# Exploring a nanobody interface on a glycerol antiterminator protein

A glutamate flanked by isoleucines sits on a helix of our target, the glycerol uptake operon antiterminator regulatory protein from Bacillales. The binder modelled against this site is a 122-residue nanobody. All the structures here, and every gain or loss in binding, come from computation rather than experiment.

Target sequence: MNDVMTRQHFFKGLAKHKRIASIKDPRHIEIALKHRNELSGVFLLMGHIGVAKGYVNVFREHGLPVFMHLEKIGGLSTDHYGLDYLAKSIRPVGIISTKTSVIKTAKKMGLLTVQRFFLVDSEGLENIAKSLSQAEPDIIELMPARIPDVIRRVKGFTEVPIITGGLLYEHSHAQECLDQGATAISASCPDLWRRKII

Starting nanobody: QVQLQESGGGLVQPGGSLRLSCSASGSISSFQIVGWYRQALGKQRELVANIYKLGITVYIDSVKGRFTISRDNAKNMVYLQMNSLKPEDTAVYFCNAQRLESWSSGDGYDYWGQGTQVTVSS

The predicted pose of the binder on its target:
């Protein structure tokens, strides 16, 4: 399958389900698979180079697009060689990174890209705008989700789809993020994987 | 509390086989994951294989195709069949079981056995 078909499939599911399971705990893999028809995809946030292919294969075999967070996978280098191994051997749909250089390299390799931003101070919005002009990620992930008015402000200067996550445990907070213009939420709390209110 | 007890370790020549067993003091049917980890001298404990409640299996790349994990819920047993053993497989092997405390929050507990030594040497 070529990159165009993978991209179309993911974004169609993203618009439909509006939720991604963030996997930080292997016990949650089976729960996410149980809810696969209600999920847009998976963010893999744990593991190491020796087991990552096994995890990605499980999700791929069950029709869930997988993004890997490079900085969260033990022993996986974030340079060109590490990304090449990921793209050719592990074969996730895409990657998550905070680093502009990783986003640029992954895009050249045909991977979908999620750039994660942490909103830690008042300069956060300027840093997002600057970074977007340099890297052009396919998706922005804003962290944490507990400041939903920032979503509206980012929507004001980019058309890049926004996912938000971090500290999400309540359906009402997830809905607030969607109301502010997020395309989807990402959550590690399984309760948020099984409902359509979002 | 659930107690896990491993057996079946030992000394074997390269290319040989061993079957590890893990006996649980209570029902394993409620555990989301049961599996095996190993720790070689001077190294960190690493996953070898997991089997999920509904039968999904995950193996570390270095053992895939050589090792097979299975569970027998009726006997409260977990097995690791280890074929084509290599010196690099030498380690203490630990049985592990993981249970969810809350389905909605995803919190849970891990239980560990005491370990069994596997030595692969010529």
């Amino acid at each position: 399958m070529n990159d165009v078909m993978t991209r179309q499939h993911f974004f169609k599911g993203l618009a439909k389900h509006k939720r991604i399971a963030s996997i930080k705990d292997p016990r949650h893999i089976e729960i996410a698979l149980k809810h696969r028809n209600e999920l847009s995809g998976v963010f893999l946030l744990m593991g190491h180079i020796g087991v990552a292919k096994g995890y990605v294969n499980v999700f791929r075999e069950h029709g869930l697009p997988v993004f890997m967070h490079l900085e969260k996978i033990g022993g996986l280098s974030t340079d060109h060689y590490g990304l090449d191994y990921l793209a050719k051997s592990i074969r996730p749909v895409g990657i998550i990174s905070t680093k502009t250089s990783v986003i640029k390299t992954a895009k050249k390799m045909g991977l979908l890209t999620v750039q994660r931003f942490f909103l830690v101070d008042s300069e956060g919005l300027e840093n997002i705008a600057k970074s977007l002009s340099q890297a052009e990620p396919d998706i922005i992930e804003l962290m944490p989700a507990r400041i939903p008015d920032v979503i509206r402000r980012v929507k004001g200067f980019t058309e890049v789809p926004i996912i938000t996550g971090g500290l999400l445990y309540e359906h009402s907070h997830a809905q607030e993020c969607l109301d502010q213009g997020a395309t989807a939420i990402s959550a590690s709390c399984p309760d948020l994987w099984r409902r359509k209110i979002i | 509390q659930v107690q896990l007890q491993e057996s079946g370790g030992g000394l074997v020549q390269p290319g040989g086989s061993l079957r590890l067993s893990c006996s649980a003091s209570g029902s394993i049917s409620s555990f989301q994951i049961v599996g095996w980890y190993r720790q070689a001298l001077g190294k960190q404990r690493e996953l070898v294989a997991n089997i999920y409640k509904l039968g999904i299996t995950v193996y570390i790349d270095s053992v895939k195709g050589r090792f097979t994990i299975s569970r027998d819920n009726a006997k409260n047993m977990v097995y690791l069949q280890m074929n084509s053993l290599k010196p690099e497989d030498t380690a203490v092997y630990f049985c592990n079981a993981q249970r969810l405390e809350s389905w909605s929050s995803g919190d849970g507990y891990d239980y560990w056995g005491q370990g069994t030594q596997v030595t692969v040497s010529s």

Numbering is sequential along each chain and follows no antibody scheme. That glutamate is the target's E30, and the nanobody meets it with CDR2, which also reaches the helix carrying target Y55 and V58. CDR1 and CDR3 gather around target R27, which forms a salt bridge with binder D110. Each mutant is made from the best design so far and compared with it.

## I33->L + K53->S

The model says I33->L + K53->S strengthens the interface. In CDR1, binder I33 lies against target P26 and R27, while leucine touches only R27. In CDR2, K53 hardly reaches target E30, but serine hydrogen-bonds to it through both backbone and side chain. These bonds are a plausible source of the gain, though the changes are not tested separately. Both are carried forward.

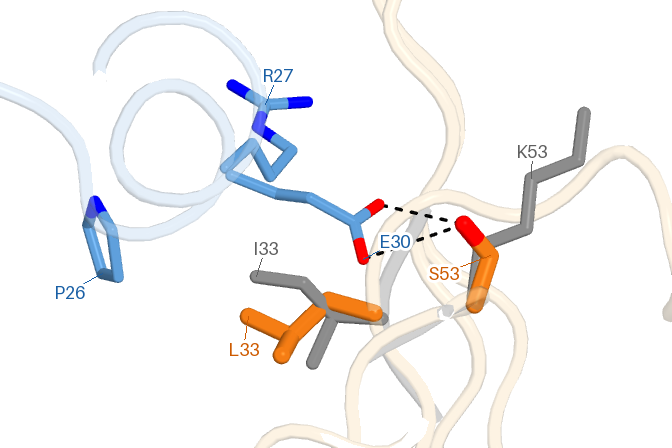
I33->L + K53->S beside target P26, R27 and E30, with old side chains gray, new ones orange and target residues blue. Dashes in these pictures mark polar contacts in a single prediction; some don't hold up in repeat predictions, and the text doesn't count them.

## Y52->F

For Y52->F, the prediction is severely impaired binding. The CDR2 tyrosine rests on target P26, I29 and E30 and hydrogen-bonds to the backbone of P26. Phenylalanine stays against I29 and E30 but loses P26 altogether. Since the residues differ only by a hydroxyl, that group probably anchors the ring. Y52 stays.

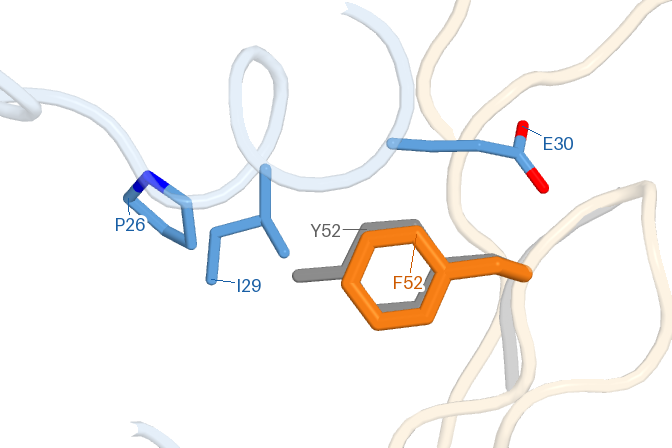
Y52->F with target P26, I29 and E30.

## Y52->Q

Carrying Y52->Q, the binder is expected to bind far worse than the best design so far. The model cannot place it reliably, so there are no new contacts to read. Glutamine can donate a hydrogen bond but has no ring, which suggests that this position needs ring and hydroxyl together.

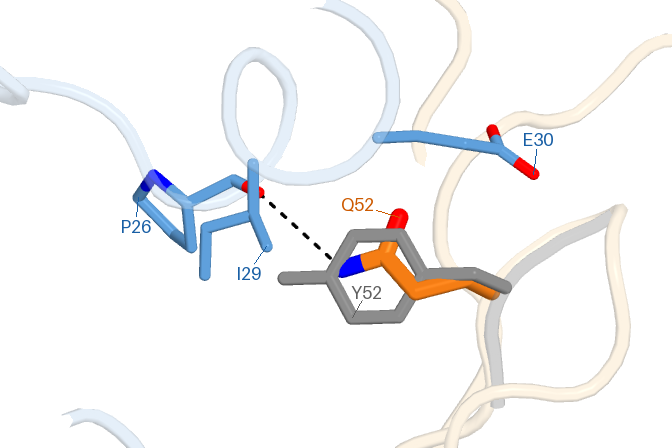
Y52->Q near target P26, I29 and E30.

## L33->Y

Following L33->Y, the target is predicted to be bound less well. Tyrosine keeps the leucine's contact with target R27 and adds P26, so lost contacts do not explain the result. An aromatic ring may simply be too bulky for this CDR1 position. L33 stays.

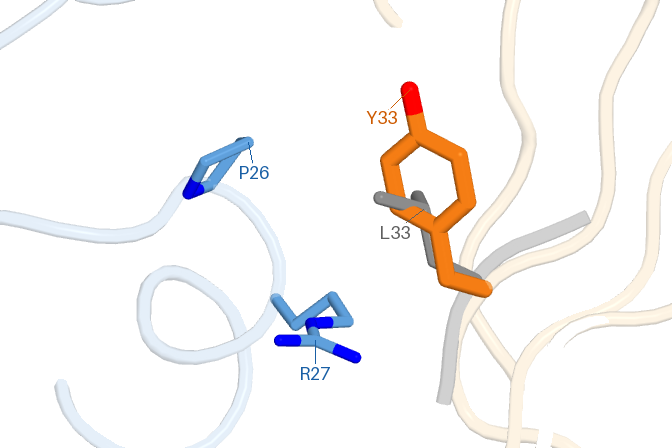
L33->Y with target P26 and R27.

## L54->Y

The computed consequence of L54->Y is weakened binding. Both residues lie against target E30 and K34, and both hydrogen-bond to E30 through the CDR2 backbone. The contacts offer no explanation, beyond showing that the larger side chain finds no new partner. The change is dropped.

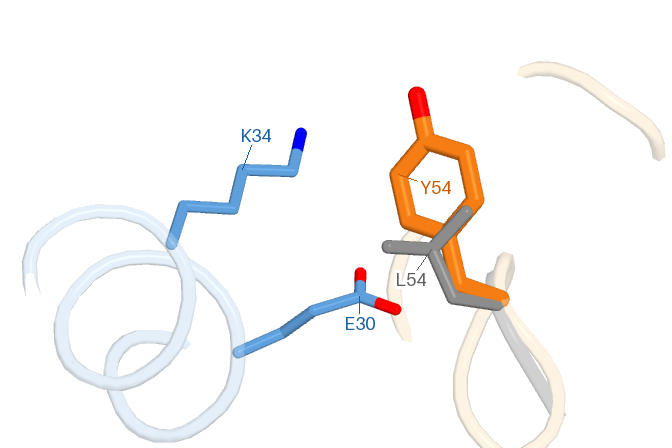
L54->Y with target E30 and K34.

## Q98->L + G108->L

The model says Q98->L + G108->L greatly weakens the interface, and it finds no trustworthy pose. Before the changes, CDR3 residue Q98 sits against target R27 and G108 only grazes it. Leucines might crowd the arginine, or the loop might need glycine's flexibility, but neither change can be blamed individually. Neither is kept.

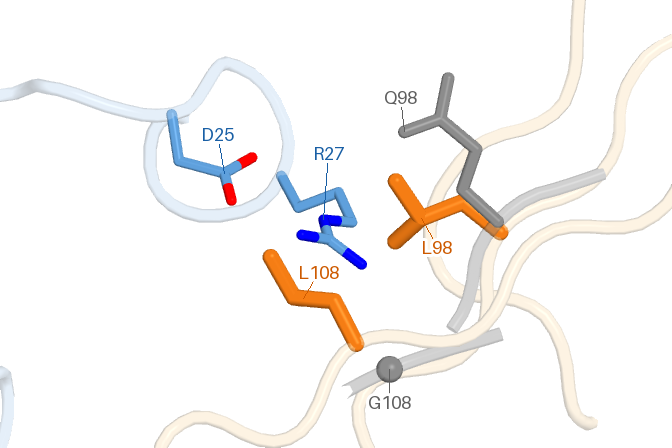
Q98->L + G108->L near target D25 and R27, with the mutant laid onto the earlier design's pose.

## L54->S

For L54->S, the prediction is improved binding. Serine gives up the leucine's contact with target K34, keeps the backbone hydrogen bond to E30 and adds one from its side chain. Next door, binder S53 loses its backbone bond to E30. A short hydroxyl side chain seems to suit this carboxylate better than a bulky one does. S54 joins the best design so far.

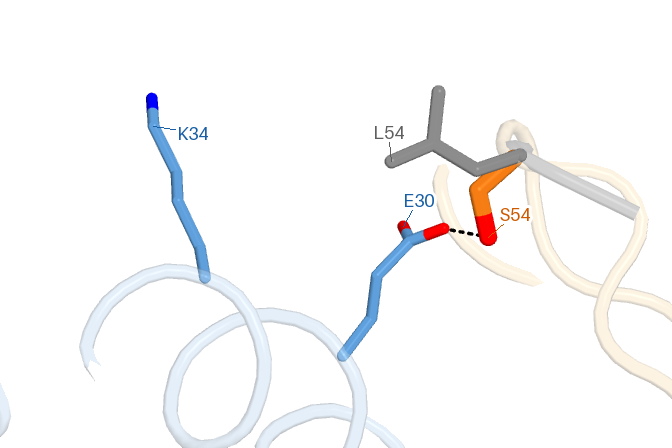
L54->S with target E30 and K34.

## Q32->N

Carrying Q32->N, the binder is expected to bind about as well as before. The CDR1 glutamine only brushes target E30, whereas asparagine hydrogen-bonds to the backbone of R27. CDR3 also trades contacts: binder S104 gains target D191 as W103 leaves P190 and D191. Gains and losses may cancel, and Q32 is retained.

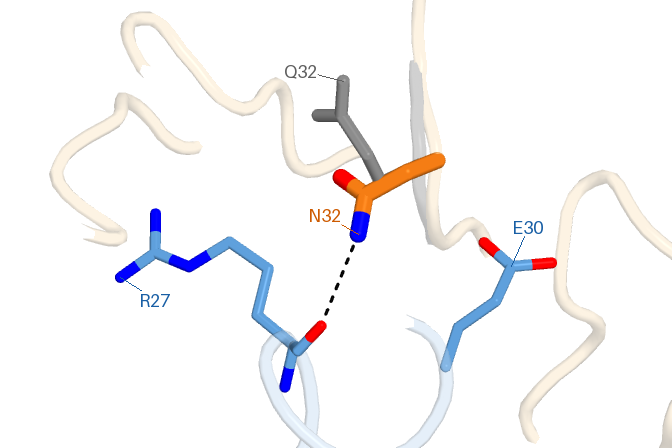
Q32->N with target R27 and E30.

## L100->W

Following L100->W, predicted binding is about the same. In CDR3, leucine touches target R27 and H28, and tryptophan touches only R27. Binder W103 gains a backbone hydrogen bond to H28, but L33 loses target P26 and R27, and Y52 loses I29. The large ring appears to be tolerated without net benefit, so L100 stays.

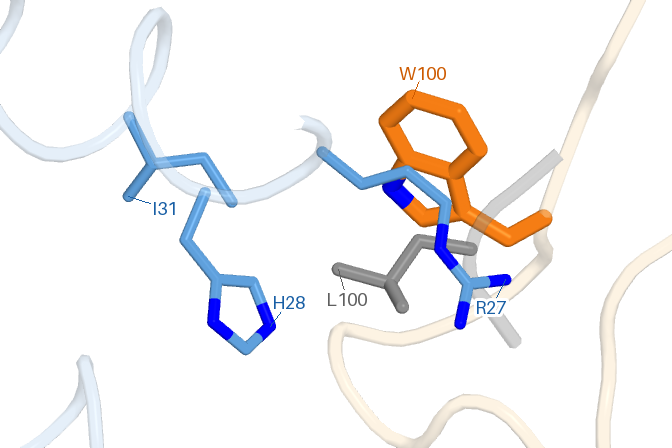
L100->W with target R27, H28 and I31.

## S53->Y + I56->F

The computed consequence of S53->Y + I56->F is weakened binding. Tyrosine loses the serine's hydrogen bond to target E30 and scarcely reaches that residue. Also in CDR2, I56 lies on target V58 and H62, while phenylalanine leaves H62 and spreads across I29, E30, L33 and V58. The lost bond may outweigh the broader packing, though either change could be responsible. Both are dropped.

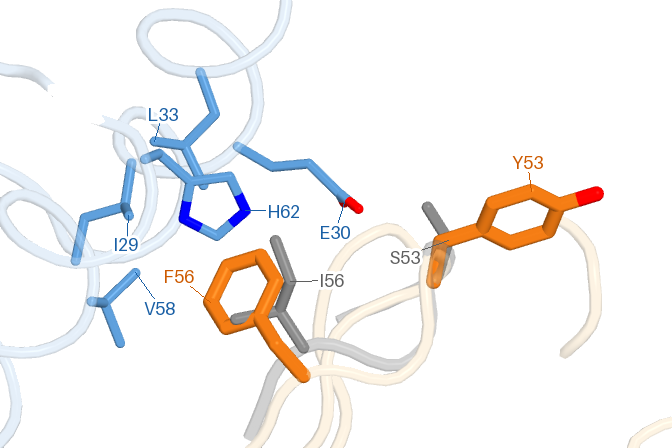
S53->Y + I56->F with target I29, E30, L33, V58 and H62.

## V58->A

The model says V58->A sharply weakens the interface, leaving no dependable pose. This is the binder's V58, in CDR2, which sits against target G54 and Y55. A glycine lets a neighbor come close to the helix backbone, and valine probably fills that space where alanine falls short. The valine stays.

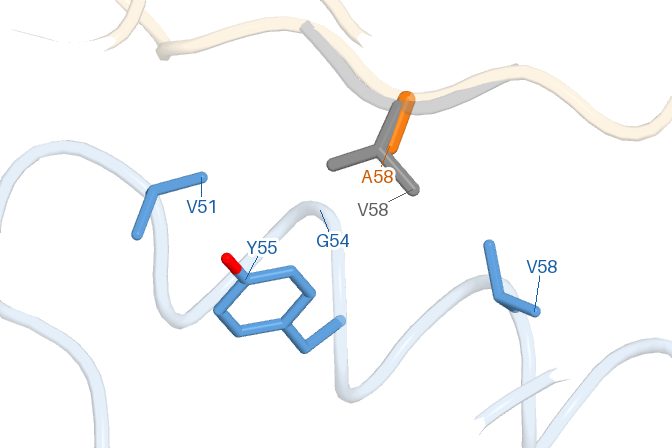
Binder V58->A near target V51, G54, Y55 and V58, with the mutant laid onto the earlier design's pose.

## W103->E

For W103->E, the prediction is improved binding. The CDR3 tryptophan rests on target C189, P190 and D191. Glutamate instead lies against I31 and forms a salt bridge with K34, while binder S105 gains a backbone hydrogen bond to H28. Pairing with the lysine, together with the resettled loop, likely repays the loss of the ring. E103 is carried forward.

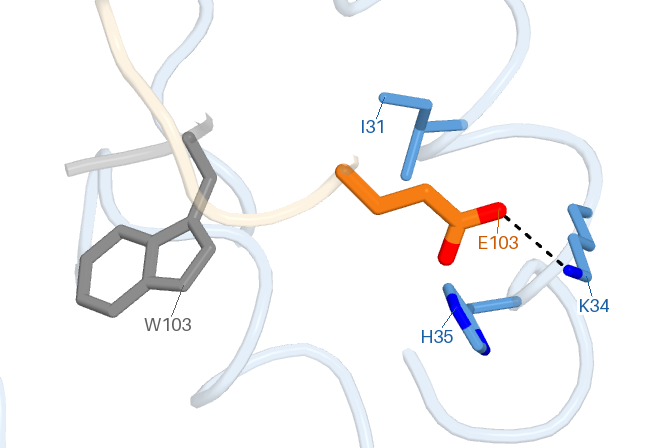
W103->E with target I31, K34 and H35, with the old binder laid onto the new pose.

## S54->N

Carrying S54->N, the binder is expected to bind far worse, and its placement becomes uncertain. Serine holds target E30 through both backbone and hydroxyl. Asparagine is polar too, but its amide may not fit the same geometry. Size alone is an unlikely explanation, since leucine gives a usable pose here. S54 stays.

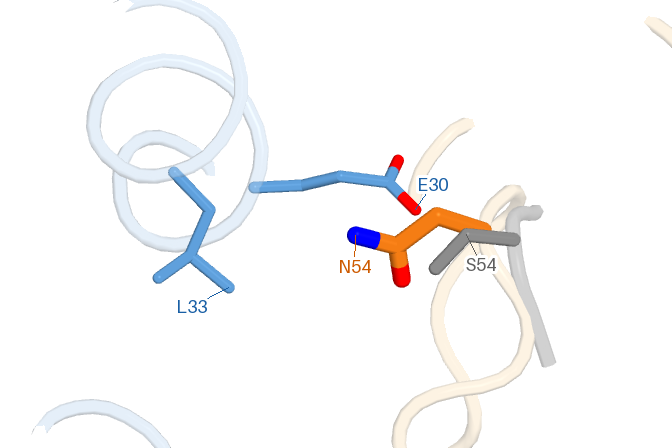
S54->N near target E30 and L33, with the mutant laid onto the earlier design's pose.

## S54->E

Following S54->E, the target is predicted to be bound much more weakly. The backbone hydrogen bond to target E30 survives, but the hydroxyl's bond is gone and a negative charge now sits close to another. The binder shifts on the target, plausibly because the carboxylates repel. The change is dropped.

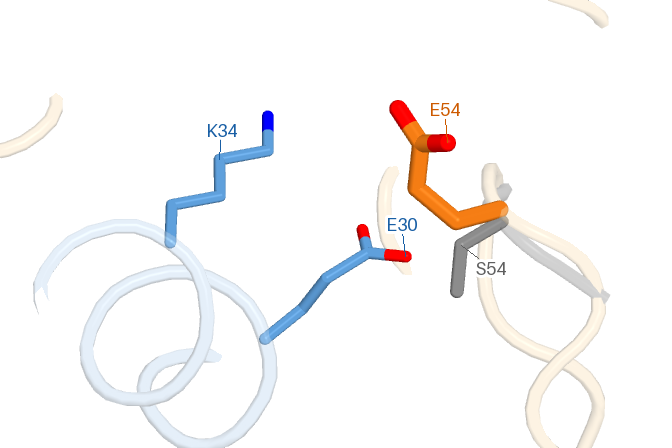
S54->E with target E30 and K34.

## I56->L + Q98->D

The computed consequence of I56->L + Q98->D is weakened binding. Leucine keeps the isoleucine's contact with target V58 but loses H62. Aspartate might seem a natural partner for target R27, yet it hardly reaches the arginine that Q98 lies against. Binder Y52 also loses its packing on P26. Any of these losses could contribute, and neither change is kept.

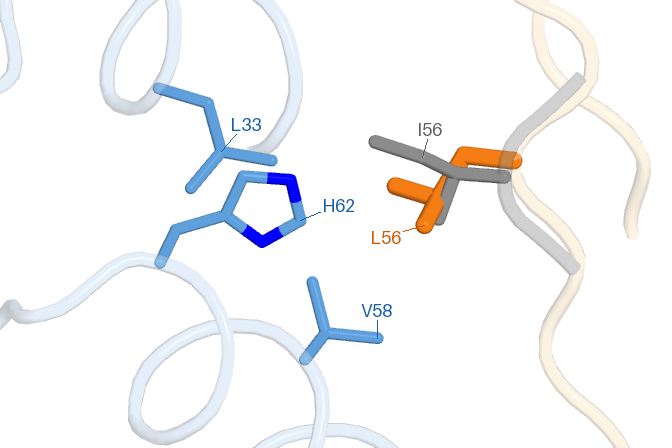
I56->L with target L33, V58 and H62.

## S54->Y

The model says S54->Y weakens the interface. Tyrosine lies against target E30 and keeps the backbone hydrogen bond, and binder S53 regains its own backbone bond to E30. The side-chain bond from position 54 is lost, however, probably because tyrosine holds its hydroxyl too far out. S54 stays.

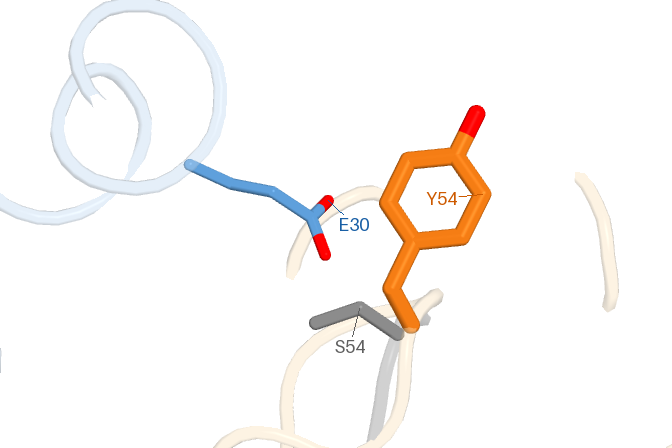
S54->Y with target E30.

## The final design

The best design overall carries I33->L + K53->S + L54->S + W103->E. It is predicted to bind far better than the starting nanobody, and the model is confident in its interface.

Final nanobody: QVQLQESGGGLVQPGGSLRLSCSASGSISSFQLVGWYRQALGKQRELVANIYSSGITVYIDSVKGRFTISRDNAKNMVYLQMNSLKPEDTAVYFCNAQRLESESSGDGYDYWGQGTQVTVSS

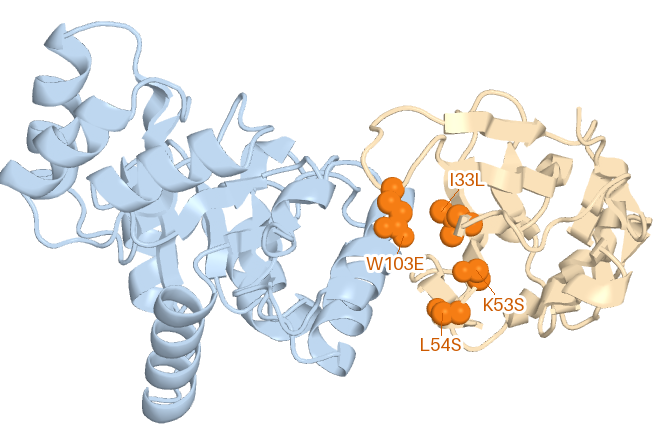
The whole final complex, with the target pale blue, the binder pale orange and side chains that differ from the start as orange spheres.

## What this target wants from a binder

The predictions favor short hydroxyl side chains around target E30. Binder S53 and S54 both hydrogen-bond to it, with the clearest evidence at 54, where serine outperforms leucine, tyrosine, asparagine and glutamate. Beside them, position 52 favors tyrosine, whose ring covers target P26, I29 and E30 while its hydroxyl bonds to the P26 backbone.

On the neighboring helix, the modelled interface relies on branched hydrophobic residues: binder V58 against target G54 and Y55 and, less certainly, I56 against target V58 and H62. Framework residues I60 and D61 extend the contact to target G50.

Target R27 is held by binder L33, Q98 and L100 and by the salt bridge from D110. Position 103 favors glutamate over tryptophan, apparently to pair with target K34. The changes tried at 32 and 100 make little predicted difference.

The predictions argue against removing the ring or hydroxyl at 52, shrinking 58 to alanine, placing a negative charge or an asparagine at 54, and putting tyrosine at 33 or 54. They also disfavor leucines at 98 and 108 together, S53->Y + I56->F, and I56->L + Q98->D, although those changes are judged only as pairs.